Designing a minibinder against a DUF1376 domain-containing protein

The target is a DUF1376 domain-containing protein from a Betaproteobacteria bacterium.

Target sequence: MSDAGYNFRSFTIPPHMLVALRRYVNERQRPGSFLQAVICNDLLLACGLADDDNLRNLPAFTGWLYNEAPSACWKSRENMEAWILEGDEQRAALAELHDQAAEARRQLERARCRT

Starting binder sequence: SKMTDKEVKKKQAEKHMVIAEKILKELEELLEEVEELIEEADGDVKAEAKAIKKTIKSLLAKLNKVIAKLKKDMQ

Predicted structure:
């Protein structure tokens, strides 16, 4: 059952935007340009990128970050980029191991064919 | 309610642990299969199988280090 969104005073984050925010926080995945601007504390860019609904509800996005998100992952581009980089490093390590295991499998199969 | 940095790291580590456990299972299966080939083969094939086994053991060691970090993040 999906959430209805996030309410902050008279403002709301719609479910699809909340999913993107939670994916950024929980999986350290880079969000779209509007959310990046909000996360990075870039008011002018956020207002310029927002559609009408997101612009009207901007206080809900900042409210969610303040109330629900770890302090380490927002307030600046430096914080956002560091947050994402740590996630990329973990994913890269597992991807490399997966690829190396697949190569070892191929080497074994080639050796077996020579019996 | 607000999730702490620790709680976020734990959830992320749990997702990565699923992936790590799949890789572990594949490497353990490879180890069994290469040991069978070593027992069956002679000459160059046996030497090649022994080299593959050394690679598999190296990968297991690297994976276990990753798993140890993930377990630490989960606690």
């Amino acid at each position: 059952m999906s959430d209805a969104g996030y309410n902050f005073r008279s403002f709301t984050i719609p479910p699809h935007m909340l999913v993107a925010l939670r994916r950024y926080v929980n999986e350290r995945q880079r969000p779209g340009s509007f959310l990046q601007a909000v996360i990075c504390n870039d008011l002018l860019l956020a207002c310029g990128l927002a559609d009408d609904d997101n612009l009207r509800n901007l206080p809900a996005f900042t409210g969610w970050l303040y109330n629900e998100a770890p302090s380490a992952c927002w307030k600046s581009r430096e914080n956002m980029e560091a947050w994402i980089l740590e996630g990329d490093e973990q994913r890269a390590a597992l991807a490399e191991l997966h690829d190396q295991a697949a190569e070892a499998r191929r080497q074994l199969e080639r050796a077996r064919c020579r019996t | 309610s607000k999730m702490t940095d620790k709680e976020v790291k734990k959830k992320q580590a749990e997702k990565h642990m699923v992936i790590a456990e799949k890789i572990l299972k594949e490497l353990e299966e490879l180890l069994e299969e290469v040991e069978e080939l070593i027992e069956e083969a002679d000459g160059d094939v046996k030497a090649e199988a022994k080299a593959i086994k050394k690679t598999i053991k190296s990968l297991l060691a690297k994976l276990n280090k990753v798993i140890a970090k993930l377990k630490k993040d989960m606690q």

Every structure here, like every gain, loss or neutral effect, is a computational estimate rather than a measurement.

Round 1. What does p.Glu33Arg, a charge reversal in the binder's first helix, do?

Result: It is predicted to be harmless, and the starting design remains the incumbent. Glu33 forms salt bridges with target Arg105 and Arg112; arginine gives these up but still rests against target Leu108. Binder Glu29 now pairs with target Arg105, which may compensate.

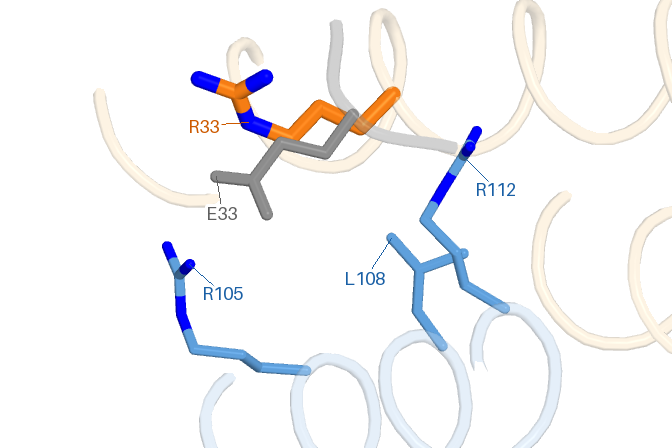
Binder mutation p.Glu33Arg, with the old side chain in gray, the new in orange, and target Arg105, Leu108 and Arg112 in blue. These views use one predicted model apiece and draw its polar contacts as dashes; only those that persist from model to model count as bonds in the text.

Round 2. How does the binder fare with p.Val34Ile in the first helix and p.Lys62Leu in the second?

Result: The pair is predicted to be tolerated, but is not kept. The larger isoleucine meets target Leu108 just as valine does. Binder position 62 only grazes target Leu97 with either side chain.

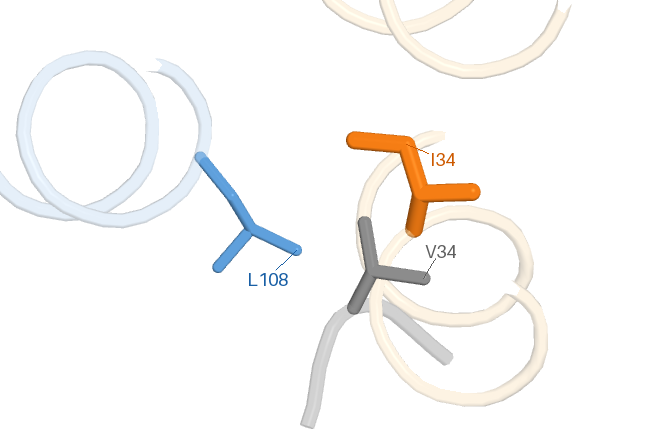
Binder mutation p.Val34Ile beside target Leu108.

Round 3. What about p.Ser1His in the opening loop, with p.Val45Asn in the second helix?

Result: Affinity is expected to stay about level, so the incumbent stands. Binder position 1 loses its backbone hydrogen bond to target Glu68, and polar Asn45 only brushes target Arg114 and Thr115, where valine sits snugly. These peripheral contacts seem to contribute little.

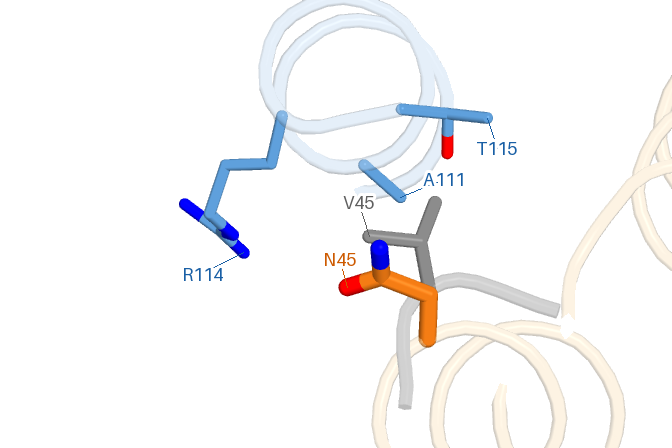
Binder mutation p.Val45Asn near target Ala111, Arg114 and Thr115.

Round 4. What follows from p.Met3Leu in the loop and p.Lys15Ser in the first helix?

Result: Together they are predicted to be harmless, and neither is retained. Binder position 3 gives up a backbone hydrogen bond with target Glu68, and short, uncharged Ser15 cannot replace lysine's salt bridge to target Glu27. Binder Val45 gains contact with target Ala111, perhaps offsetting some of the loss.

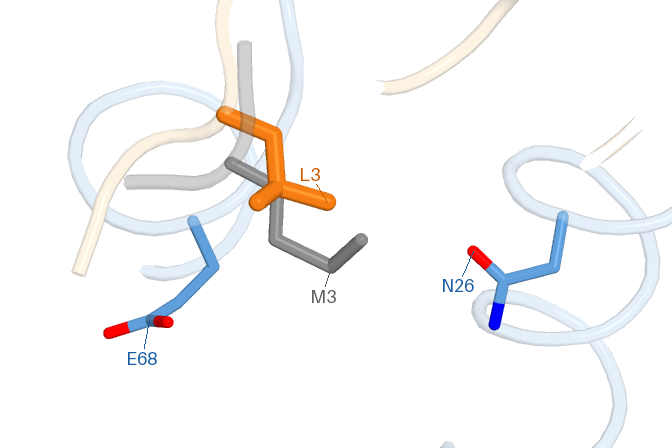
Binder mutation p.Met3Leu with target Asn26 and Glu68.

Round 5. What is the effect of p.Gln12Leu in the first helix?

Result: It is expected to enhance affinity greatly, and this design becomes the incumbent. Gln12 lies against target Arg28 and hydrogen-bonds to it. Leucine keeps the contact without the bond, while binder Lys15 settles against target Glu27. A moderately sized hydrophobic side chain may suit the nonpolar stem of Arg28, while avoiding the cost of stripping water from an amide.

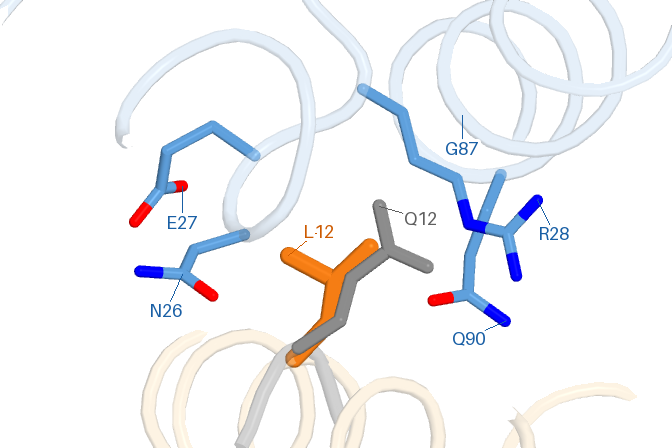
Binder mutation p.Gln12Leu among target Asn26, Glu27, Arg28, Gly87 and Gln90.

Round 6. One turn along the helix, what does p.His16Asn do?

Result: This mutation is expected to reduce affinity and is dropped. Both side chains hydrogen-bond to target Gln90 and touch target Leu94, but asparagine lacks the ring's close fit against Gln90. That lost surface may matter, at least in this incumbent.

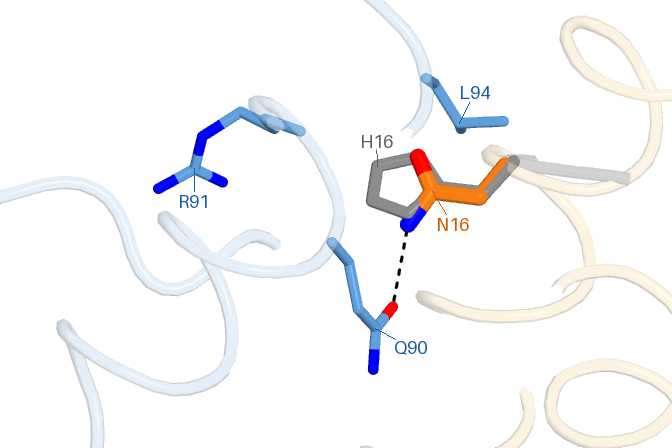
Binder mutation p.His16Asn facing target Gln90, Arg91 and Leu94.

Round 7. What happens when p.Ile23Val and p.Glu33Asp shorten two side chains of the first helix?

Result: The combination is predicted to be harmful and is discarded. Binder Val23 still reaches target Leu97 and His98, but no longer Leu94. Binder Asp33 keeps the salt bridge to target Arg105, loses contact with Leu108, and trades its bridge and packing with Arg112 for a backbone hydrogen bond. Shorter reach at either position could be responsible.

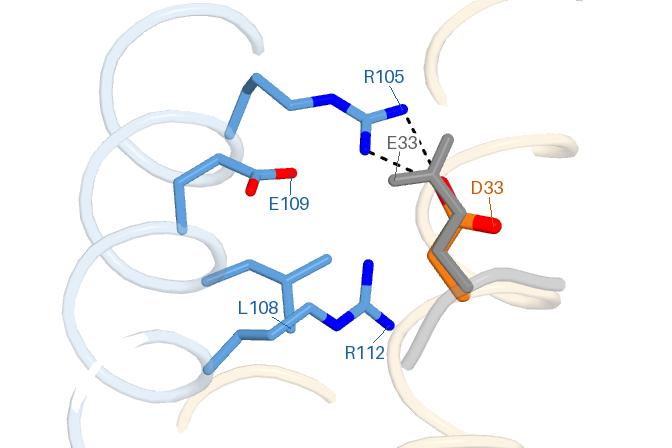
Binder mutation p.Glu33Asp with target Arg105, Leu108, Glu109 and Arg112.

Round 8. How does the second helix take p.Glu48Tyr?

Result: Tyrosine is predicted to be tolerated, leaving the incumbent in place. It preserves contact with target Ala111 but forfeits the salt bridge to target Arg114, suggesting that this charge pair is dispensable.

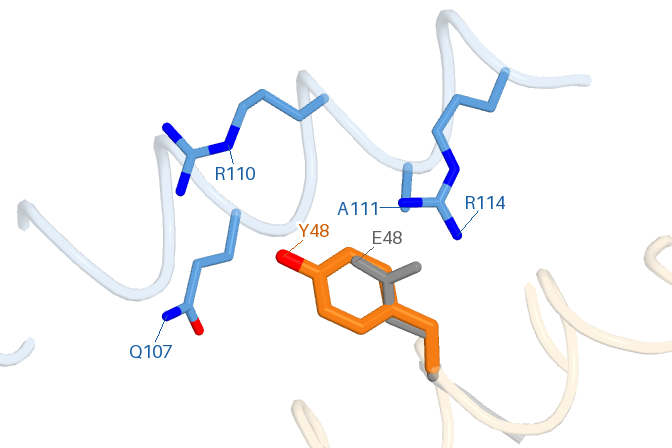
Binder mutation p.Glu48Tyr near target Gln107, Arg110, Ala111 and Arg114.

Round 9. Further along that helix, what comes of p.Val66Ile?

Result: It is predicted to be severely damaging and is rejected. In the incumbent, Val66 only skims target Ala93, Leu94 and Leu97. Isoleucine presses against Leu94, and binder Lys62 gains contact with target Leu97. These contacts do not explain the drop, though the extra bulk might disturb how the helices sit together.

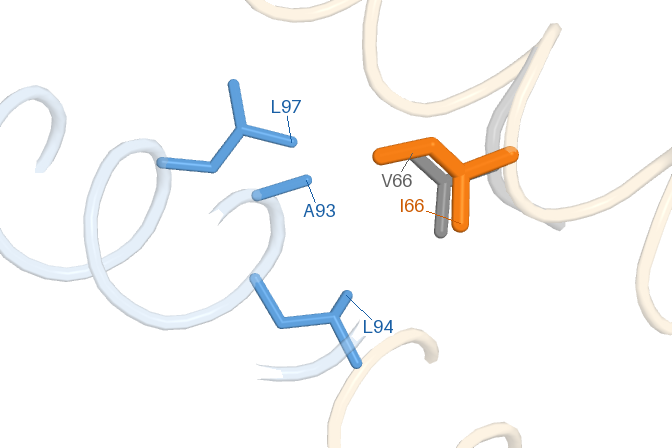
Binder mutation p.Val66Ile opposite target Ala93, Leu94 and Leu97.

Round 10. What if p.Glu33Arg returns alongside p.Lys62Arg?

Result: Little change in affinity is expected, and the incumbent stays. Where lysine makes only glancing contact, binder Arg62 forms a salt bridge with target Glu96, leans on Leu97 and hydrogen-bonds to Gln100. Binder Arg33 loses glutamate's bridges and puts positive charge near target Arg105, while binder Glu29 and Glu40 pair with target Arg105 and Arg112, respectively. Gains and losses may cancel.

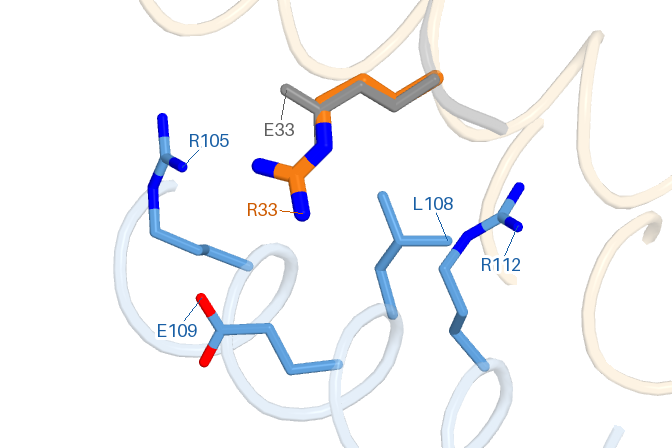
Binder mutation p.Glu33Arg amid target Arg105, Leu108, Glu109 and Arg112.

Round 11. What does p.Leu27Phe do midway along the first helix?

Result: The ring is predicted to be harmless, but is not adopted. Like leucine, it covers target Ala101, whose small size probably leaves room. Binder Leu30 gains contact with target Ala101 and Ala104, while binder Lys2 and Glu33 lose some packing.

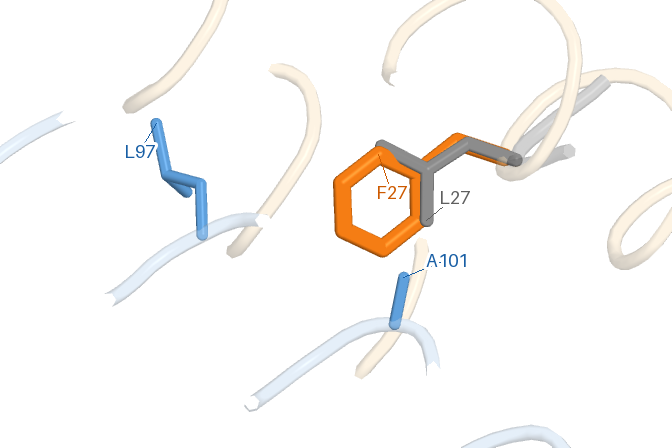
Binder mutation p.Leu27Phe beside target Leu97 and Ala101.

Round 12. How do p.Asp5Val and p.Val8Ala play out at the start of the first helix?

Result: The pair is predicted to be advantageous and joins p.Gln12Leu in the new incumbent. Binder position 5 remains in light contact with target Pro70 and Ala72, while Ala8 stays against target Trp83 but loses Val25. Binder Lys11 and Lys62 now meet target Asn26 and Leu97, respectively, and binder Lys2 eases off target Glu68. Less bulk or less negative charge may let the helix seat better, but neither mutation can be credited alone.

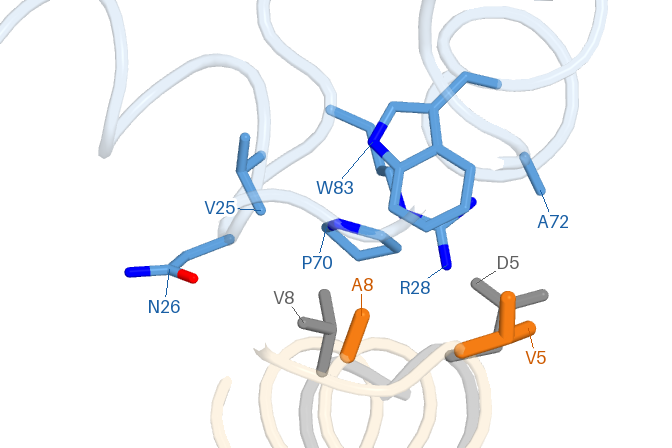
Binder mutations p.Val8Ala and p.Asp5Val with target Val25, Asn26, Pro70, Ala72 and Trp83.

Round 13. What happens with an aromatic residue in each helix, through p.Leu12Tyr and p.Ile56Phe?

Result: They are expected to reduce affinity sharply and are not kept. Binder Tyr12 retains leucine's contacts with target Glu27 and Arg28, extends to Gly87 and Gln90, and hydrogen-bonds to Arg91 and the Gly87 backbone. Binder Phe56 firms up a faint contact with target Ala104. However, binder Lys9 loses its salt bridge to target Glu86, Lys11 its contact with target Asn26, and His16 its hydrogen bond to target Gln90. Either ring may push the binder out of position.

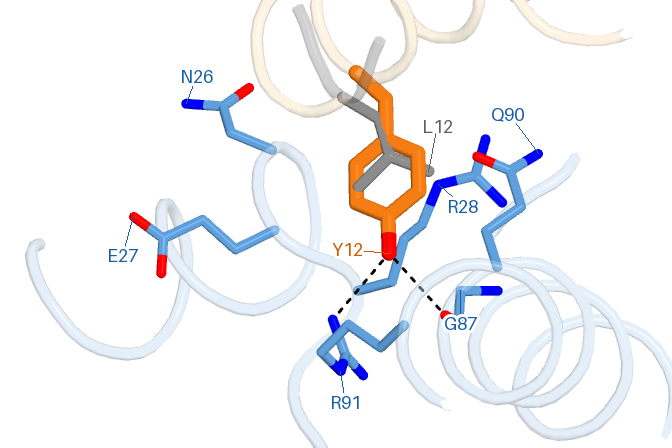
Binder mutation p.Leu12Tyr among target Glu27, Arg28, Gly87, Gln90 and Arg91.

Round 14. How does p.His16Asn behave when combined with p.Glu26Asp?

Result: This pair is predicted to be tolerated, without displacing the incumbent. Binder Asn16 again keeps the hydrogen bond to target Gln90 but loses the close fit, and the shorter Asp26 gives up a salt bridge to target Arg105. The contacts do not explain the difference from round 6; both the incumbent and the accompanying mutation differ.

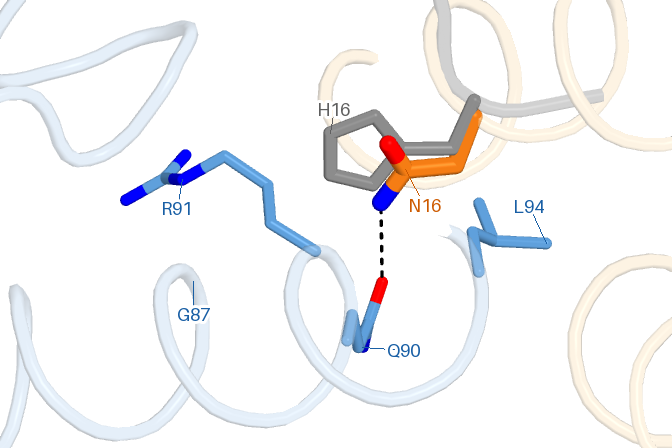
Binder mutation p.His16Asn near target Gly87, Gln90, Arg91 and Leu94.

Round 15. What does the polar substitution p.Leu27Gln bring?

Result: Affinity is expected to hold roughly steady, and the incumbent is unchanged. Glutamine takes over leucine's contact with target Ala101. Binder Ile23 loses packing with target Leu94 and Leu97, and binder Glu26 its salt bridge. New contacts from binder Leu30 to target Leu108 and binder Val66 to target Leu97 may make up for this.

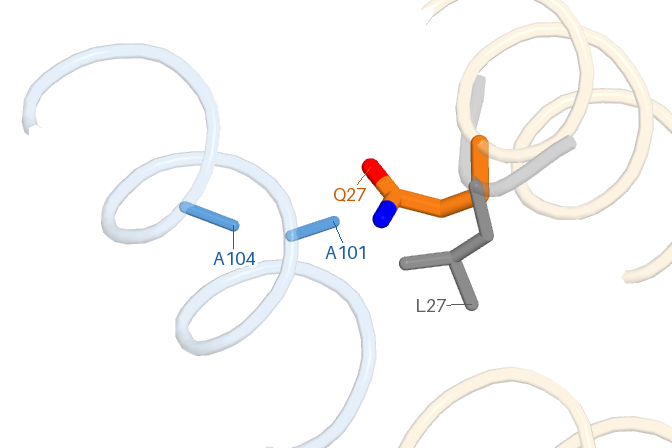
Binder mutation p.Leu27Gln facing target Ala101 and Ala104.

Round 16. What is the effect of p.Lys11Arg with p.Glu33Gln, both in the first helix?

Result: They are predicted to be harmless together and are not carried forward. Binder Arg11 loosens the contact with target Asn26. Neutral Gln33 still lies against target Arg112 but loses the salt bridges and target Leu108. It also removes a negative charge near target Glu109, which may soften the loss.

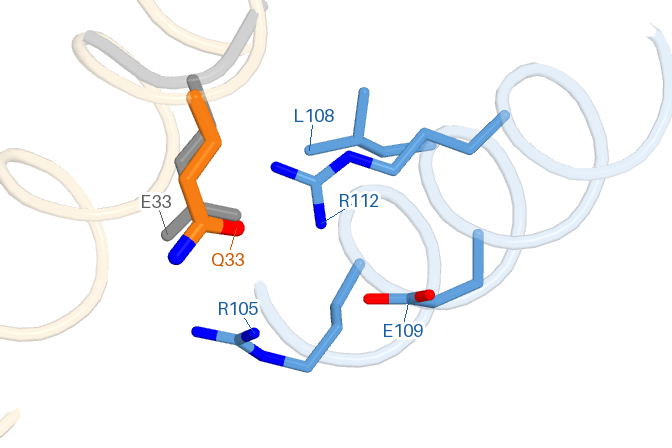
Binder mutation p.Glu33Gln beside target Arg105, Leu108, Glu109 and Arg112.

The best design overall comes from round 12. It carries p.Asp5Val, p.Val8Ala and p.Gln12Leu, which together are expected to enhance affinity greatly over the start, and its interface is modelled with confidence.

Final binder sequence: SKMTVKEAKKKLAEKHMVIAEKILKELEELLEEVEELIEEADGDVKAEAKAIKKTIKSLLAKLNKVIAKLKKDMQ

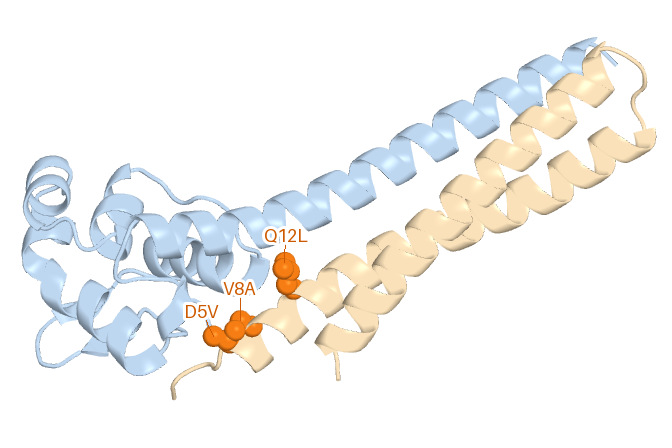
The final complex, with the target in pale blue, the binder in pale orange, and the mutated binder side chains Val5, Ala8 and Leu12 as orange spheres.

What does this target want from a binder? The predictions favor, above all, leucine at binder position 12, against target Glu27 and Arg28. They also favor Val5 and Ala8 as a pair, with the small alanine beside target Trp83. Histidine is the safer choice at position 16, against target Gln90 and Leu94. Along the target's long helix, from Leu94 to Arg112, the modelled interface rests on a hydrophobic strip that includes binder Ile19, Ile23, Leu30, Val34, Leu37, Leu59 and Leu63, though most of these are never varied.

The predictions leave freedom at binder position 27, which accepts aromatic or polar side chains, and the salt bridges from positions 15, 26, 33 and 48 each appear replaceable. They disfavor enlarging Val66 to isoleucine, shortening Ile23 and Glu33 together, and combining bulky rings at positions 12 and 56, even when the larger side chains add contacts.